Q: The target is flagellin from Lachnospiraceae: MAYRDENGKITIDDVAAGEDIRKIERAQAILQNALQSLRAAQTEGANSKGQTAQAIYDKSQELINQIQRLDNNLEETTNYIRHVLAVYKAKDEMLKAIMASQNMV

The starting antibody Fv, numbered sequentially along each chain, is: VH: DVQLQESGPGLVKPSQSLSLTCSVTGYSIANKNFWNWIRQFPGNKLEWMGYIFYKESTEYNPSLKNRVSITRDTSKNQFFLKLNSVTAEDTARYYCTREFNQIFYWGQGTLVTVSA VL: DIVMTQSQKFMSTSVGDRVSITCKASQNVGSEVAWYQQKPGQSPKLLIYSASNRHTGVPDRFTGSGSGTDFTLTINNMKSEDLADYFCQQSYYDEITFGAGTKLELK

Predicted starting complex, target first:
């Protein structure tokens, strides 16, 4: 999440980090839409019989699993970026408090 | 057929909070989409206020950061806007939107007037 | 803060004309620009997304072009129903911003 101070700008690369998070979240949205389509196709194909129908079902299930793993990896990436941003924000708030106490007294 | 409908009080007193509801039909808000609030002032200026994404991931307009919050209730298929400490400058038509892959789907908007 | 500038607030035009509405971004926004049409009492209607992709149901007389910082919405063979406000919008950054709008008027 990009961080911007309402009284001033925190410039710890938060614009670049916010851009990365938004792009990753867009990819997750696209992957979920693909999963929904694949699951709908599986349900429609479940009324078919034969070795070819079963093979198509099994292959689509493999693809569903792969897409789900990719989505999980993307979510872990956004969690990591948010954690890094939170650490930098905490350090910046600490520095501001130190600088304010030096100026106020 | 996906529809978004804004609702809430049309008149809010200065210094109070503005609360709006977006009711979504035909699509689950639990899906990984961006659920935005956007407002339009008299004179037609458009301002994005923020969004909520999956697992309550939110992003807000920096000019509104300490005043705005967006939440959701997936069991009711609704998401909400709260804007604190309103003034006459917050008088606008408020829209909720669904955003997927750079395409925005707009509600009809609801007019909110901030007046004593 | 990403400013989208539509330098012309009003444009005078006639039916049948070719009209070009411009939008300049203060920073590189790639191709992540949308164009909206808005008529009185209505919500904004998406015309163009990703700079040049026409949204479903939009007449082919509407075309979008540009990338980076300079974007153009072109209306070929202007029709009376095209008299409206037009807004550009960038979604490249997490802070979504809009142009101030361009109002098309009859000459």
């Amino acid at each position: 999440m990009a961080y911007r101070d309402e009284n001033g700008k925190i410039t710890i690369d938060d614009v670049a980090a916010g851009e990365d998070i938004r792009k990753i979240e867009r990819a997750q949205a696209i992957l979920q839409n693909a999963l929904q389509s694949l699951r709908a196709a599986q349900t429609e194909g479940a009324n078919s019989k034969g070795q070819t129908a079963q093979a198509i079902y099994d292959k689509s299930q493999e693809l569903i699993n792969q897409i789900q793993r990719l989505d999980n990896n993307l979510e872990e990436t956004t969690n990591y970026i948010r954690h890094v941003l939170a650490v930098y924000k905490a350090k910046d708030e600490m520095l501001k408090a130190i600088m304010a106490s030096q100026n106020m007294v | 057929d996906v529809q978004l409908q804004e609702s809430g009080p049309g008149l809010v007193k200065p210094s109070q909070s503005l609360s709006l509801t977006c009711s979504v039909t035909g699509y689950s808000i639990a899906n990984k989409n961006f659920w935005n609030w956007i407002r339009q002032f008299p004179g037609n200026k458009l301002e994005w206020m923020g969004y909520i994404f999956y697992k309550e991931s939110t992003e807000y307009n920096p000019s509104l950061k300490n005043r705005v919050s967006i939440t959701r209730d997936t069991s009711k298929n609704q998401f909400f806007l709260k804007l604190n400490s309103v003034t006459a400058e917050d008088t606008a038509r408020y829209y909720c939107t669904r955003e997927f892959n750079q395409i925005f789907y707009w509600g009809q908007g609801t007019l909110v007037t901030v007046s004593a | 803060d990403i400013v989208m500038t539509q330098s012309q607030k009003f444009m005078s035009t006639s039916v049948g004309d070719r009209v070009s509405i411009t939008c300049k971004a203060s920073q590189n926004v790639g191709s992540e620009v949308a164009w909206y049409q808005q008529k009185p009492g209505q919500s904004p209607k998406l015309l163009i997304y990703s700079a040049s992709n026409r949204h479903t149901g939009v007449p082919d007389r509407f075309t979008g072009s540009g990338s980076g910082t300079d974007f153009t919405l072109t209306i070929n063979n202007m029709k009376s129903e095209d008299l409206a406000d037009y807004f550009c919008q960038q979604s490249y950054y997490d802070e979504i911003t809009f142009g101030a709008g361009t109002k098309l008027e009859l000459k």

A: All structures and outcomes here are computed predictions, with no confirmation by experiment.

Q: Does light-chain Glu32Ala outperform the starting design at binding?

A: No, it is predicted to underperform badly. Light-chain Glu32, in CDR-L1, forms salt bridges with the target's Lys23 and Arg26. Alanine has neither the charge nor the reach for these, which probably explains the loss, though the variant has no reliable pose to inspect. The starting design remains the baseline.

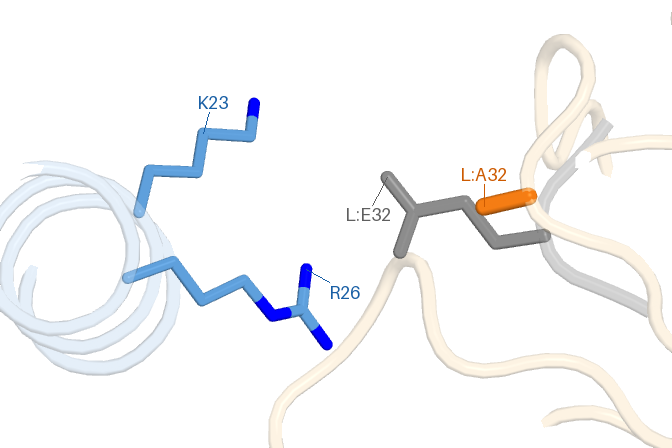
Light-chain Glu32Ala beside target Lys23 and Arg26, with the old side chain gray, the new one orange and target residues blue. Only one of the repeated predictions is pictured each time, with dashes for its possible hydrogen bonds; the description keeps to bonds found in a majority of the models.

Q: Is binding up, down or flat after light-chain Glu32Asp?

A: Down, by prediction, so the mutation is dropped. Aspartate keeps the negative charge but is one carbon shorter. Its placement is uncertain, but the result suggests that pairing with target Lys23 and Arg26 depends on glutamate's reach.

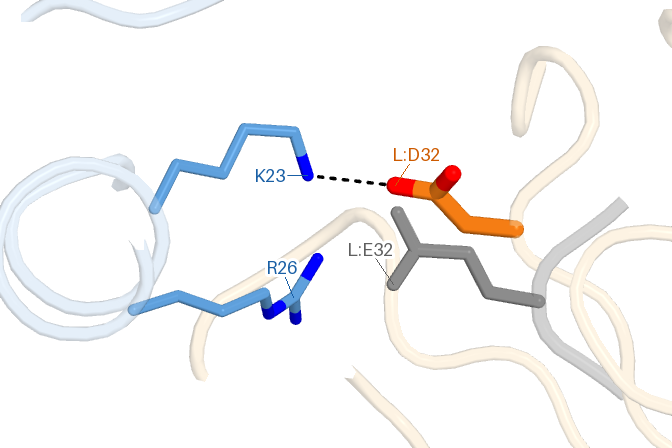
Light-chain Glu32Asp with target Lys23 and Arg26.

Q: What is the expected effect of heavy-chain Phe34Gln + Ser57Glu?

A: The pair is expected to diminish binding sharply and is not kept. In the baseline, Phe34 in CDR-H1 lies against target Glu25 and Arg26, while Ser57 in CDR-H2 hydrogen-bonds to target Glu25 and Arg82. Glutamine gives up the aromatic surface, and a new glutamate could be repelled by Glu25. With no trustworthy pose and both mutations made together, neither can be singled out.

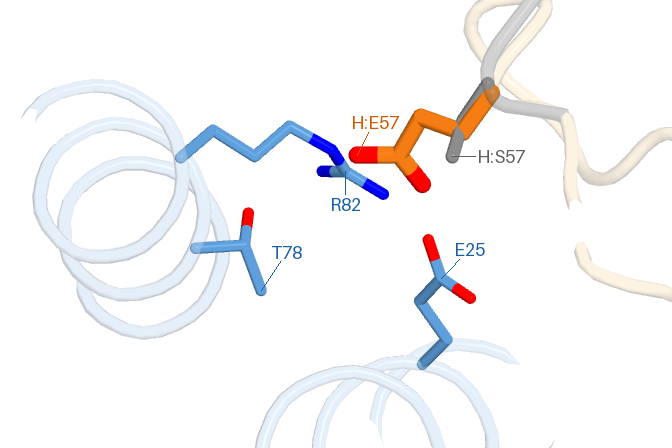
Heavy-chain Ser57Glu, laid onto the earlier design's pose, with target Glu25, Thr78 and Arg82.

Q: Which way does affinity move with heavy-chain Lys32Tyr?

A: Predicted affinity moves downward, so lysine stays. This CDR-H1 residue rests against target Gln28 and Gln32, has a backbone hydrogen bond with Gln32, and forms a salt bridge with target Asp71. The variant cannot be placed with confidence, but tyrosine has no positive charge to offer Asp71, which is a plausible cost.

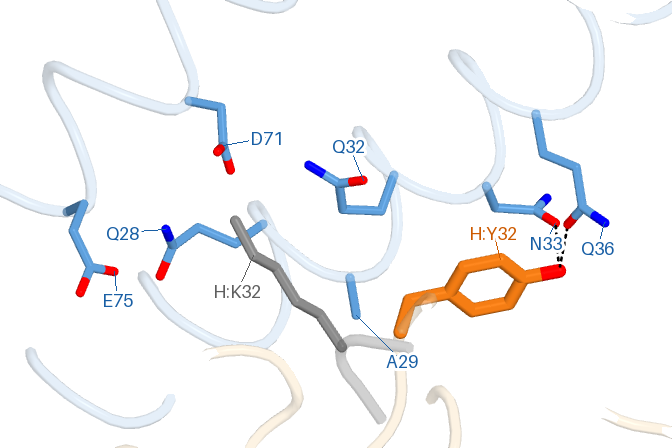
Heavy-chain Lys32Tyr with target residues including Gln28, Gln32 and Asp71.

Q: Does light-chain Glu32Gln outperform the baseline?

A: No, it is predicted to fall far short. Glutamine is about as long as glutamate but cannot form the salt bridges with target Lys23 and Arg26, and no dependable pose emerges. Taken with alanine and aspartate, this suggests that charge matters most here and length matters too. Glutamate stays.

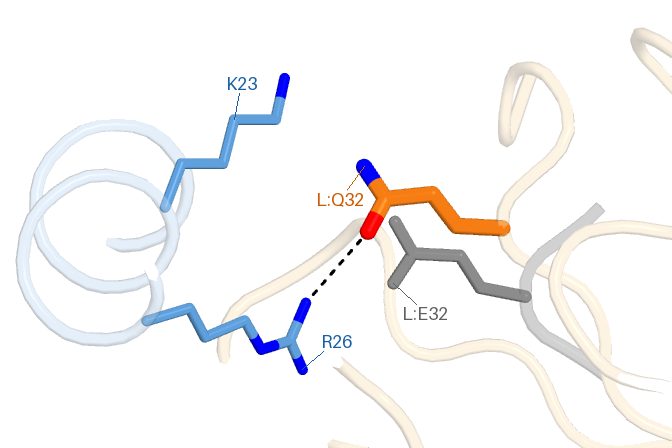
Light-chain Glu32Gln with target Lys23 and Arg26.

Q: Is binding up, down or flat after light-chain Ser91Lys + Tyr93Phe?

A: Far down in the prediction, and both are discarded. In CDR-L3, Ser91 makes backbone hydrogen bonds with target Arg22 and Arg26, and Tyr93 touches target Val15. Lysine would bring positive charge near those arginines, while phenylalanine removes a hydroxyl. Repulsion is a reasonable guess, but the pose is unresolved and this step does not separate the mutations.

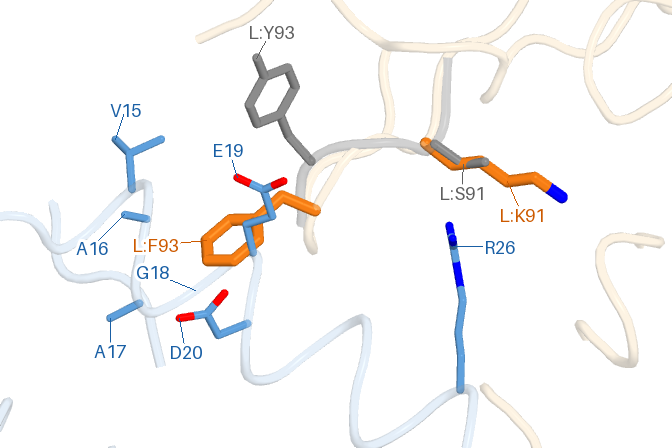
Light-chain Ser91Lys + Tyr93Phe, laid onto the earlier design's pose, with target residues including Val15, Glu19 and Arg26.

Q: What should heavy-chain Asn101Phe + Gln102Asp do to binding?

A: They are expected to diminish it greatly, so the baseline holds. These CDR-H3 residues only graze the target, Asn101 at Ile30 and Gln102 at Arg26. A ring near isoleucine and an acid near arginine sound compatible, yet the variant has no convincing pose. The contacts do not explain this loss.

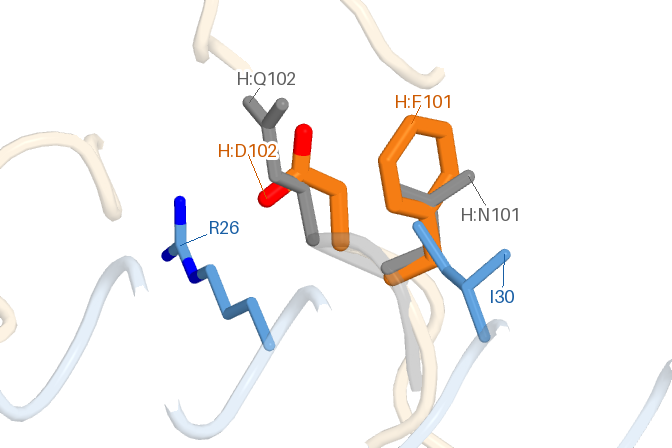
Heavy-chain Asn101Phe + Gln102Asp with target Arg26 and Ile30.

Q: In which direction does heavy-chain Phe53Trp take affinity?

A: Steeply downward, as computed, and it is rejected. Phe53 in CDR-H2 sits against target Glu25. Tryptophan is also aromatic, but its larger ring system may not fit against the helix. That remains an inference, since the variant's position is uncertain.

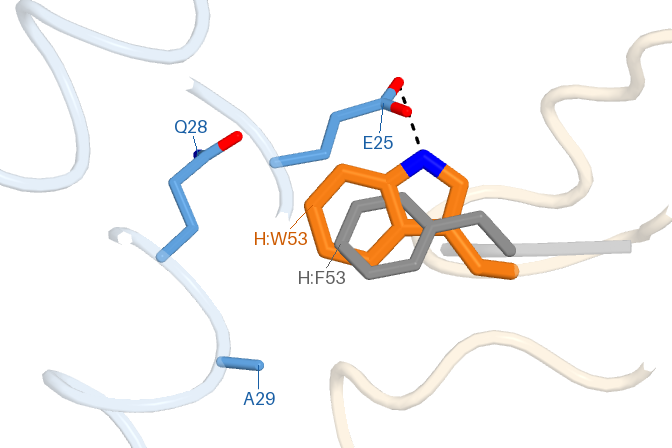
Heavy-chain Phe53Trp with target Glu25, Gln28 and Ala29.

Q: Does heavy-chain Ser57Thr bind better than the baseline?

A: No, they are predicted to perform alike, and serine is retained. Its hydrogen bonds to target Glu25 and Arg82 give way to faint contact from threonine. Losing them at no clear cost suggests that they contribute little.

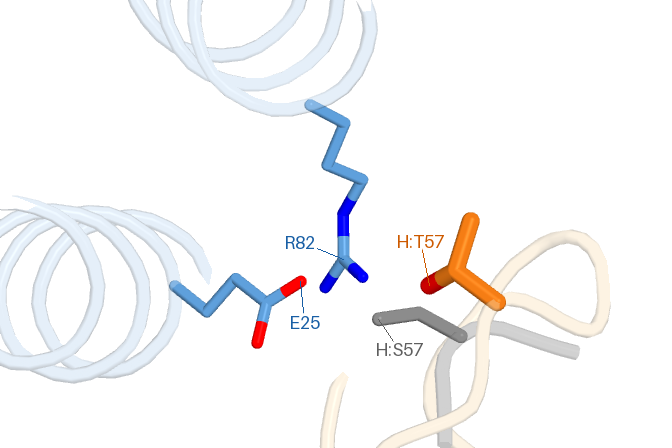
Heavy-chain Ser57Thr with target Glu25 and Arg82.

Q: Up, down or flat after heavy-chain Phe53Lys?

A: Predicted binding is far down, so phenylalanine stays. Lysine might in principle pair with target Glu25, but no reliable pose supports that. Since tryptophan also fares badly, the contact with Glu25 seems to suit a flat ring of phenylalanine's size.

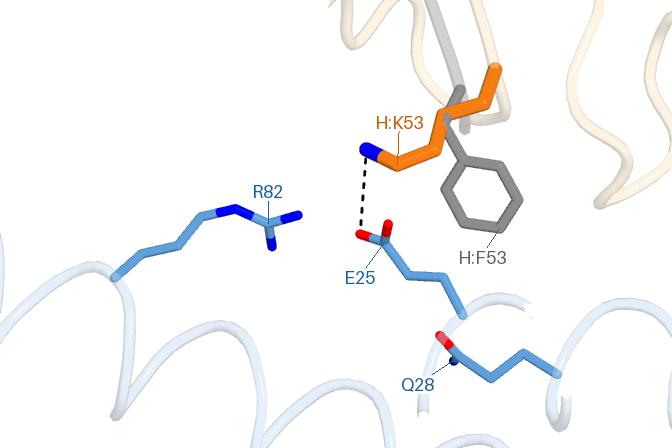
Heavy-chain Phe53Lys with target Glu25, Gln28 and Arg82.

Q: What is the expected effect of heavy-chain Tyr54His?

A: It is expected to enhance binding, and it becomes the new baseline. At this CDR-H2 position, tyrosine and histidine each only brush target Glu75. Elsewhere, heavy-chain Lys32 loses its packing against target Gln28. A smaller, polar ring may suit the acidic neighbor, but the contacts give no clear reason for the gain.

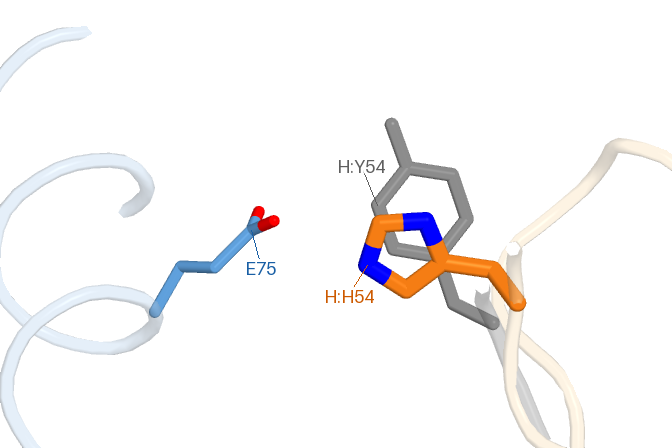
Heavy-chain Tyr54His with target Glu75.

Q: Which way does affinity move with heavy-chain Phe34Val + Phe100Asn?

A: Downward, by prediction, and neither is kept. Valine hardly reaches target Arg26, where Phe34 covers both Glu25 and Arg26. In CDR-H3, Phe100 lies across target Ala29, Ile30 and Asn33. Asparagine still touches Ala29 and hydrogen-bonds to its backbone and to Asn33, but leaves Ile30.

Other contacts shift too. Heavy-chain Glu99 gains a salt bridge with target Arg26, for example, while heavy-chain Asn31 loses its hydrogen bond to target Gln36 and heavy-chain Glu59 its salt bridge with target Arg82. The new polar contacts apparently do not repay the losses, though each mutation's share is unknown.

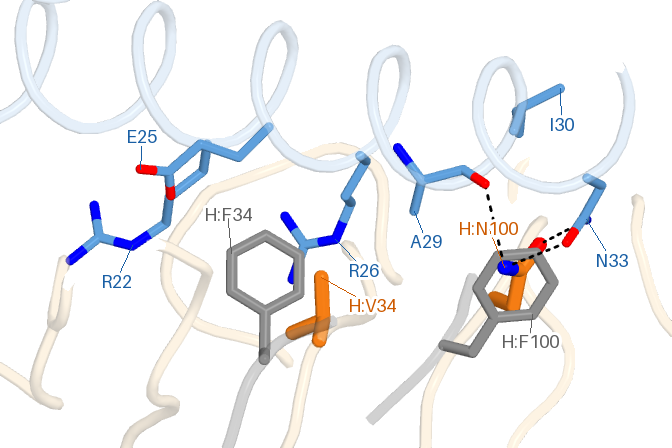
Heavy-chain Phe34Val + Phe100Asn with target residues including Glu25, Arg26, Ala29, Ile30 and Asn33.

Q: Does heavy-chain Ser57Tyr outperform the baseline?

A: Yes, it is predicted to, and it is carried forward alongside His54. Serine's hydrogen bonds to target Glu25 and Arg82 are gone. Tyrosine instead hydrogen-bonds to target Glu75 and Asn79 and lies against both, as well as Arg82. Heavy-chain His54 also gains a hydrogen bond to Glu75. The long ring and its hydroxyl probably help by reaching a helical surface that serine and threonine cannot cover.

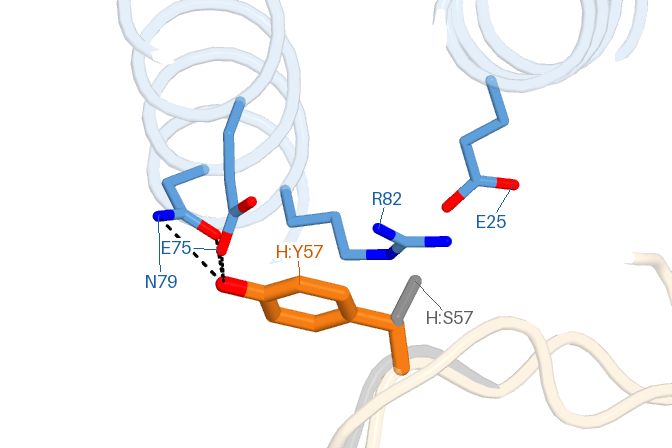
Heavy-chain Ser57Tyr with target Glu25, Glu75, Asn79 and Arg82.

Q: Is binding up, down or flat after heavy-chain Phe34Arg + Tyr57Thr?

A: Far down, as modelled, so the baseline is unchanged. Arginine forms a salt bridge with target Glu25 but also presses its positive charge close to target Arg22. Threonine keeps contact with target Arg82 and gives up Glu75 and Asn79. New hydrogen bonds elsewhere, including one from heavy-chain Asn101 to target Arg26, do not compensate. Both repulsion and the loss of the aromatic rings may contribute.

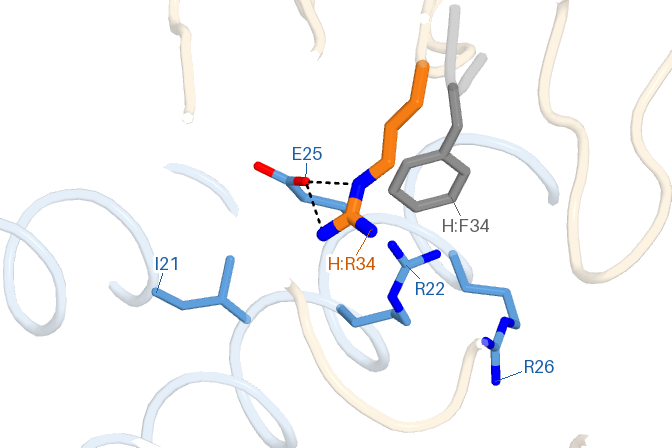
Heavy-chain Phe34Arg with target Ile21, Arg22, Glu25 and Arg26.

Q: What effect is expected from light-chain Ser91Met?

A: Essentially none on predicted binding, so serine stays. Both residues make the same backbone hydrogen bond with target Arg26. A backbone contact need not depend on the side chain, which may be why neutral methionine is tolerated. That tolerance may not extend to a charged residue such as the earlier lysine.

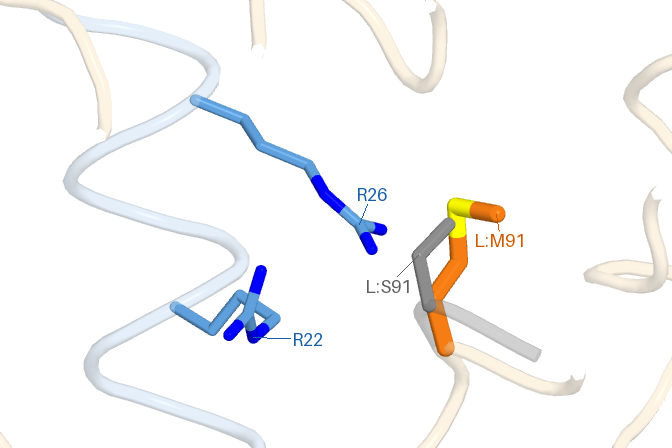
Light-chain Ser91Met with target Arg22 and Arg26.

Q: Where does affinity go with light-chain Tyr92His + Asp94Leu?

A: Upward in the prediction, and both join the baseline. In CDR-L3, Tyr92 hydrogen-bonds to target Glu19 and rests against Glu19 and Lys23, whereas histidine just skims target Arg22. Asp94 touches target Gly18 and has a salt bridge and a backbone hydrogen bond with Arg22. Leucine instead lies along Gly18, Glu19 and Arg22.

Heavy-chain Tyr51 also gains contact with target Arg22, while heavy-chain Glu59 loses its salt bridge with target Arg82. Glycine leaves room on a helix face that a nonpolar side chain could usefully fill, but this step cannot credit either mutation alone.

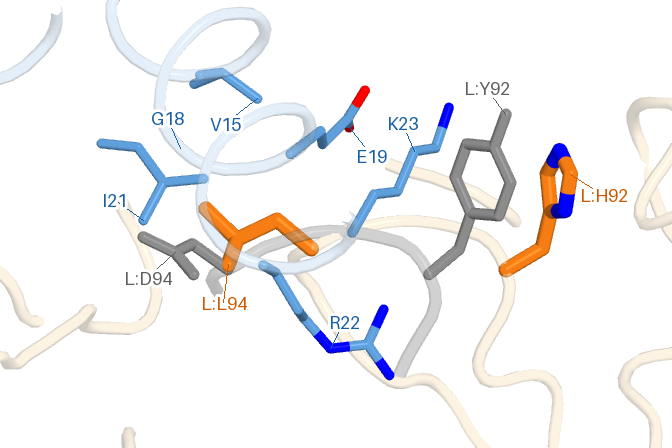
Light-chain Tyr92His + Asp94Leu with target residues including Gly18, Glu19, Arg22 and Lys23.

Q: Does heavy-chain Lys32Leu outperform the baseline?

A: No, it is predicted to underperform by a wide margin and is dropped. In this baseline, Lys32 forms salt bridges with target Asp71 and Glu75 while keeping its contacts with target Gln32. Leucine cannot pair with those acids, and its variant has no credible pose. As with tyrosine here, the missing positive charge is the likely cause.

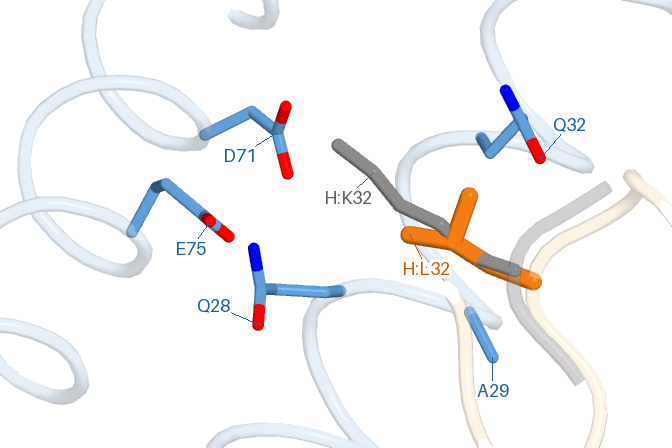
Heavy-chain Lys32Leu with target residues including Gln32, Asp71 and Glu75.

Q: Which design comes out best overall?

A: The one carrying heavy-chain Tyr54His + Ser57Tyr and light-chain Tyr92His + Asp94Leu. It is predicted to bind far better than the start, with moderate confidence in the modelled interface.

Its sequence is: VH: DVQLQESGPGLVKPSQSLSLTCSVTGYSIANKNFWNWIRQFPGNKLEWMGYIFHKEYTEYNPSLKNRVSITRDTSKNQFFLKLNSVTAEDTARYYCTREFNQIFYWGQGTLVTVSA VL: DIVMTQSQKFMSTSVGDRVSITCKASQNVGSEVAWYQQKPGQSPKLLIYSASNRHTGVPDRFTGSGSGTDFTLTINNMKSEDLADYFCQQSHYLEITFGAGTKLELK

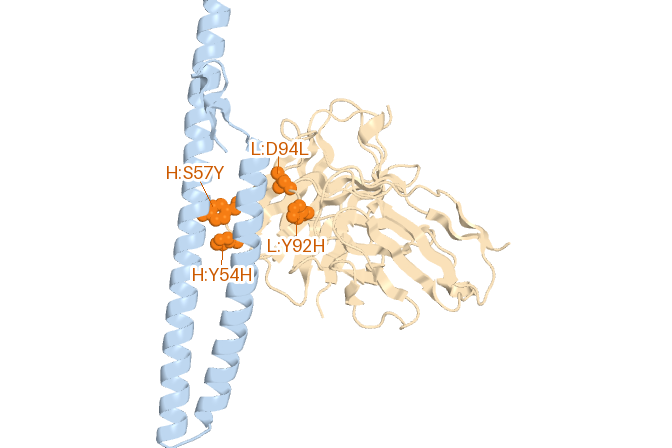
The whole final complex, with the target pale blue, the binder pale orange and side chains that differ from the start as orange spheres.

Q: What does this target want from a binder?

A: The predictions favor long, oppositely charged side chains at its charged patches: light-chain Glu32 for target Arg26, and heavy-chain Lys32 for target Asp71 and Glu75. Heavy-chain Glu99 and Lys55 also pair with target Arg22 and Glu75 respectively, though no step tests them.

Along the helices, they favor well-fitted rings. Heavy-chain Phe53 sits against target Glu25 and Gln28, and heavy-chain Tyr57 reaches target Glu75, Asn79 and Arg82, with heavy-chain His54 also bonding to Glu75. Heavy-chain Phe34 and Phe100 look worth keeping, as does light-chain Leu94 over target Gly18 together with light-chain His92, but that evidence comes only from paired mutations.

The predictions argue against neutralizing position 32 on either chain, shortening the light-chain glutamate, or putting a larger ring or a lysine at heavy-chain 53. More tentatively, they discourage positive charge near target Arg22 and Arg26, and trading the heavy chain's aromatic packing for extra polar contacts.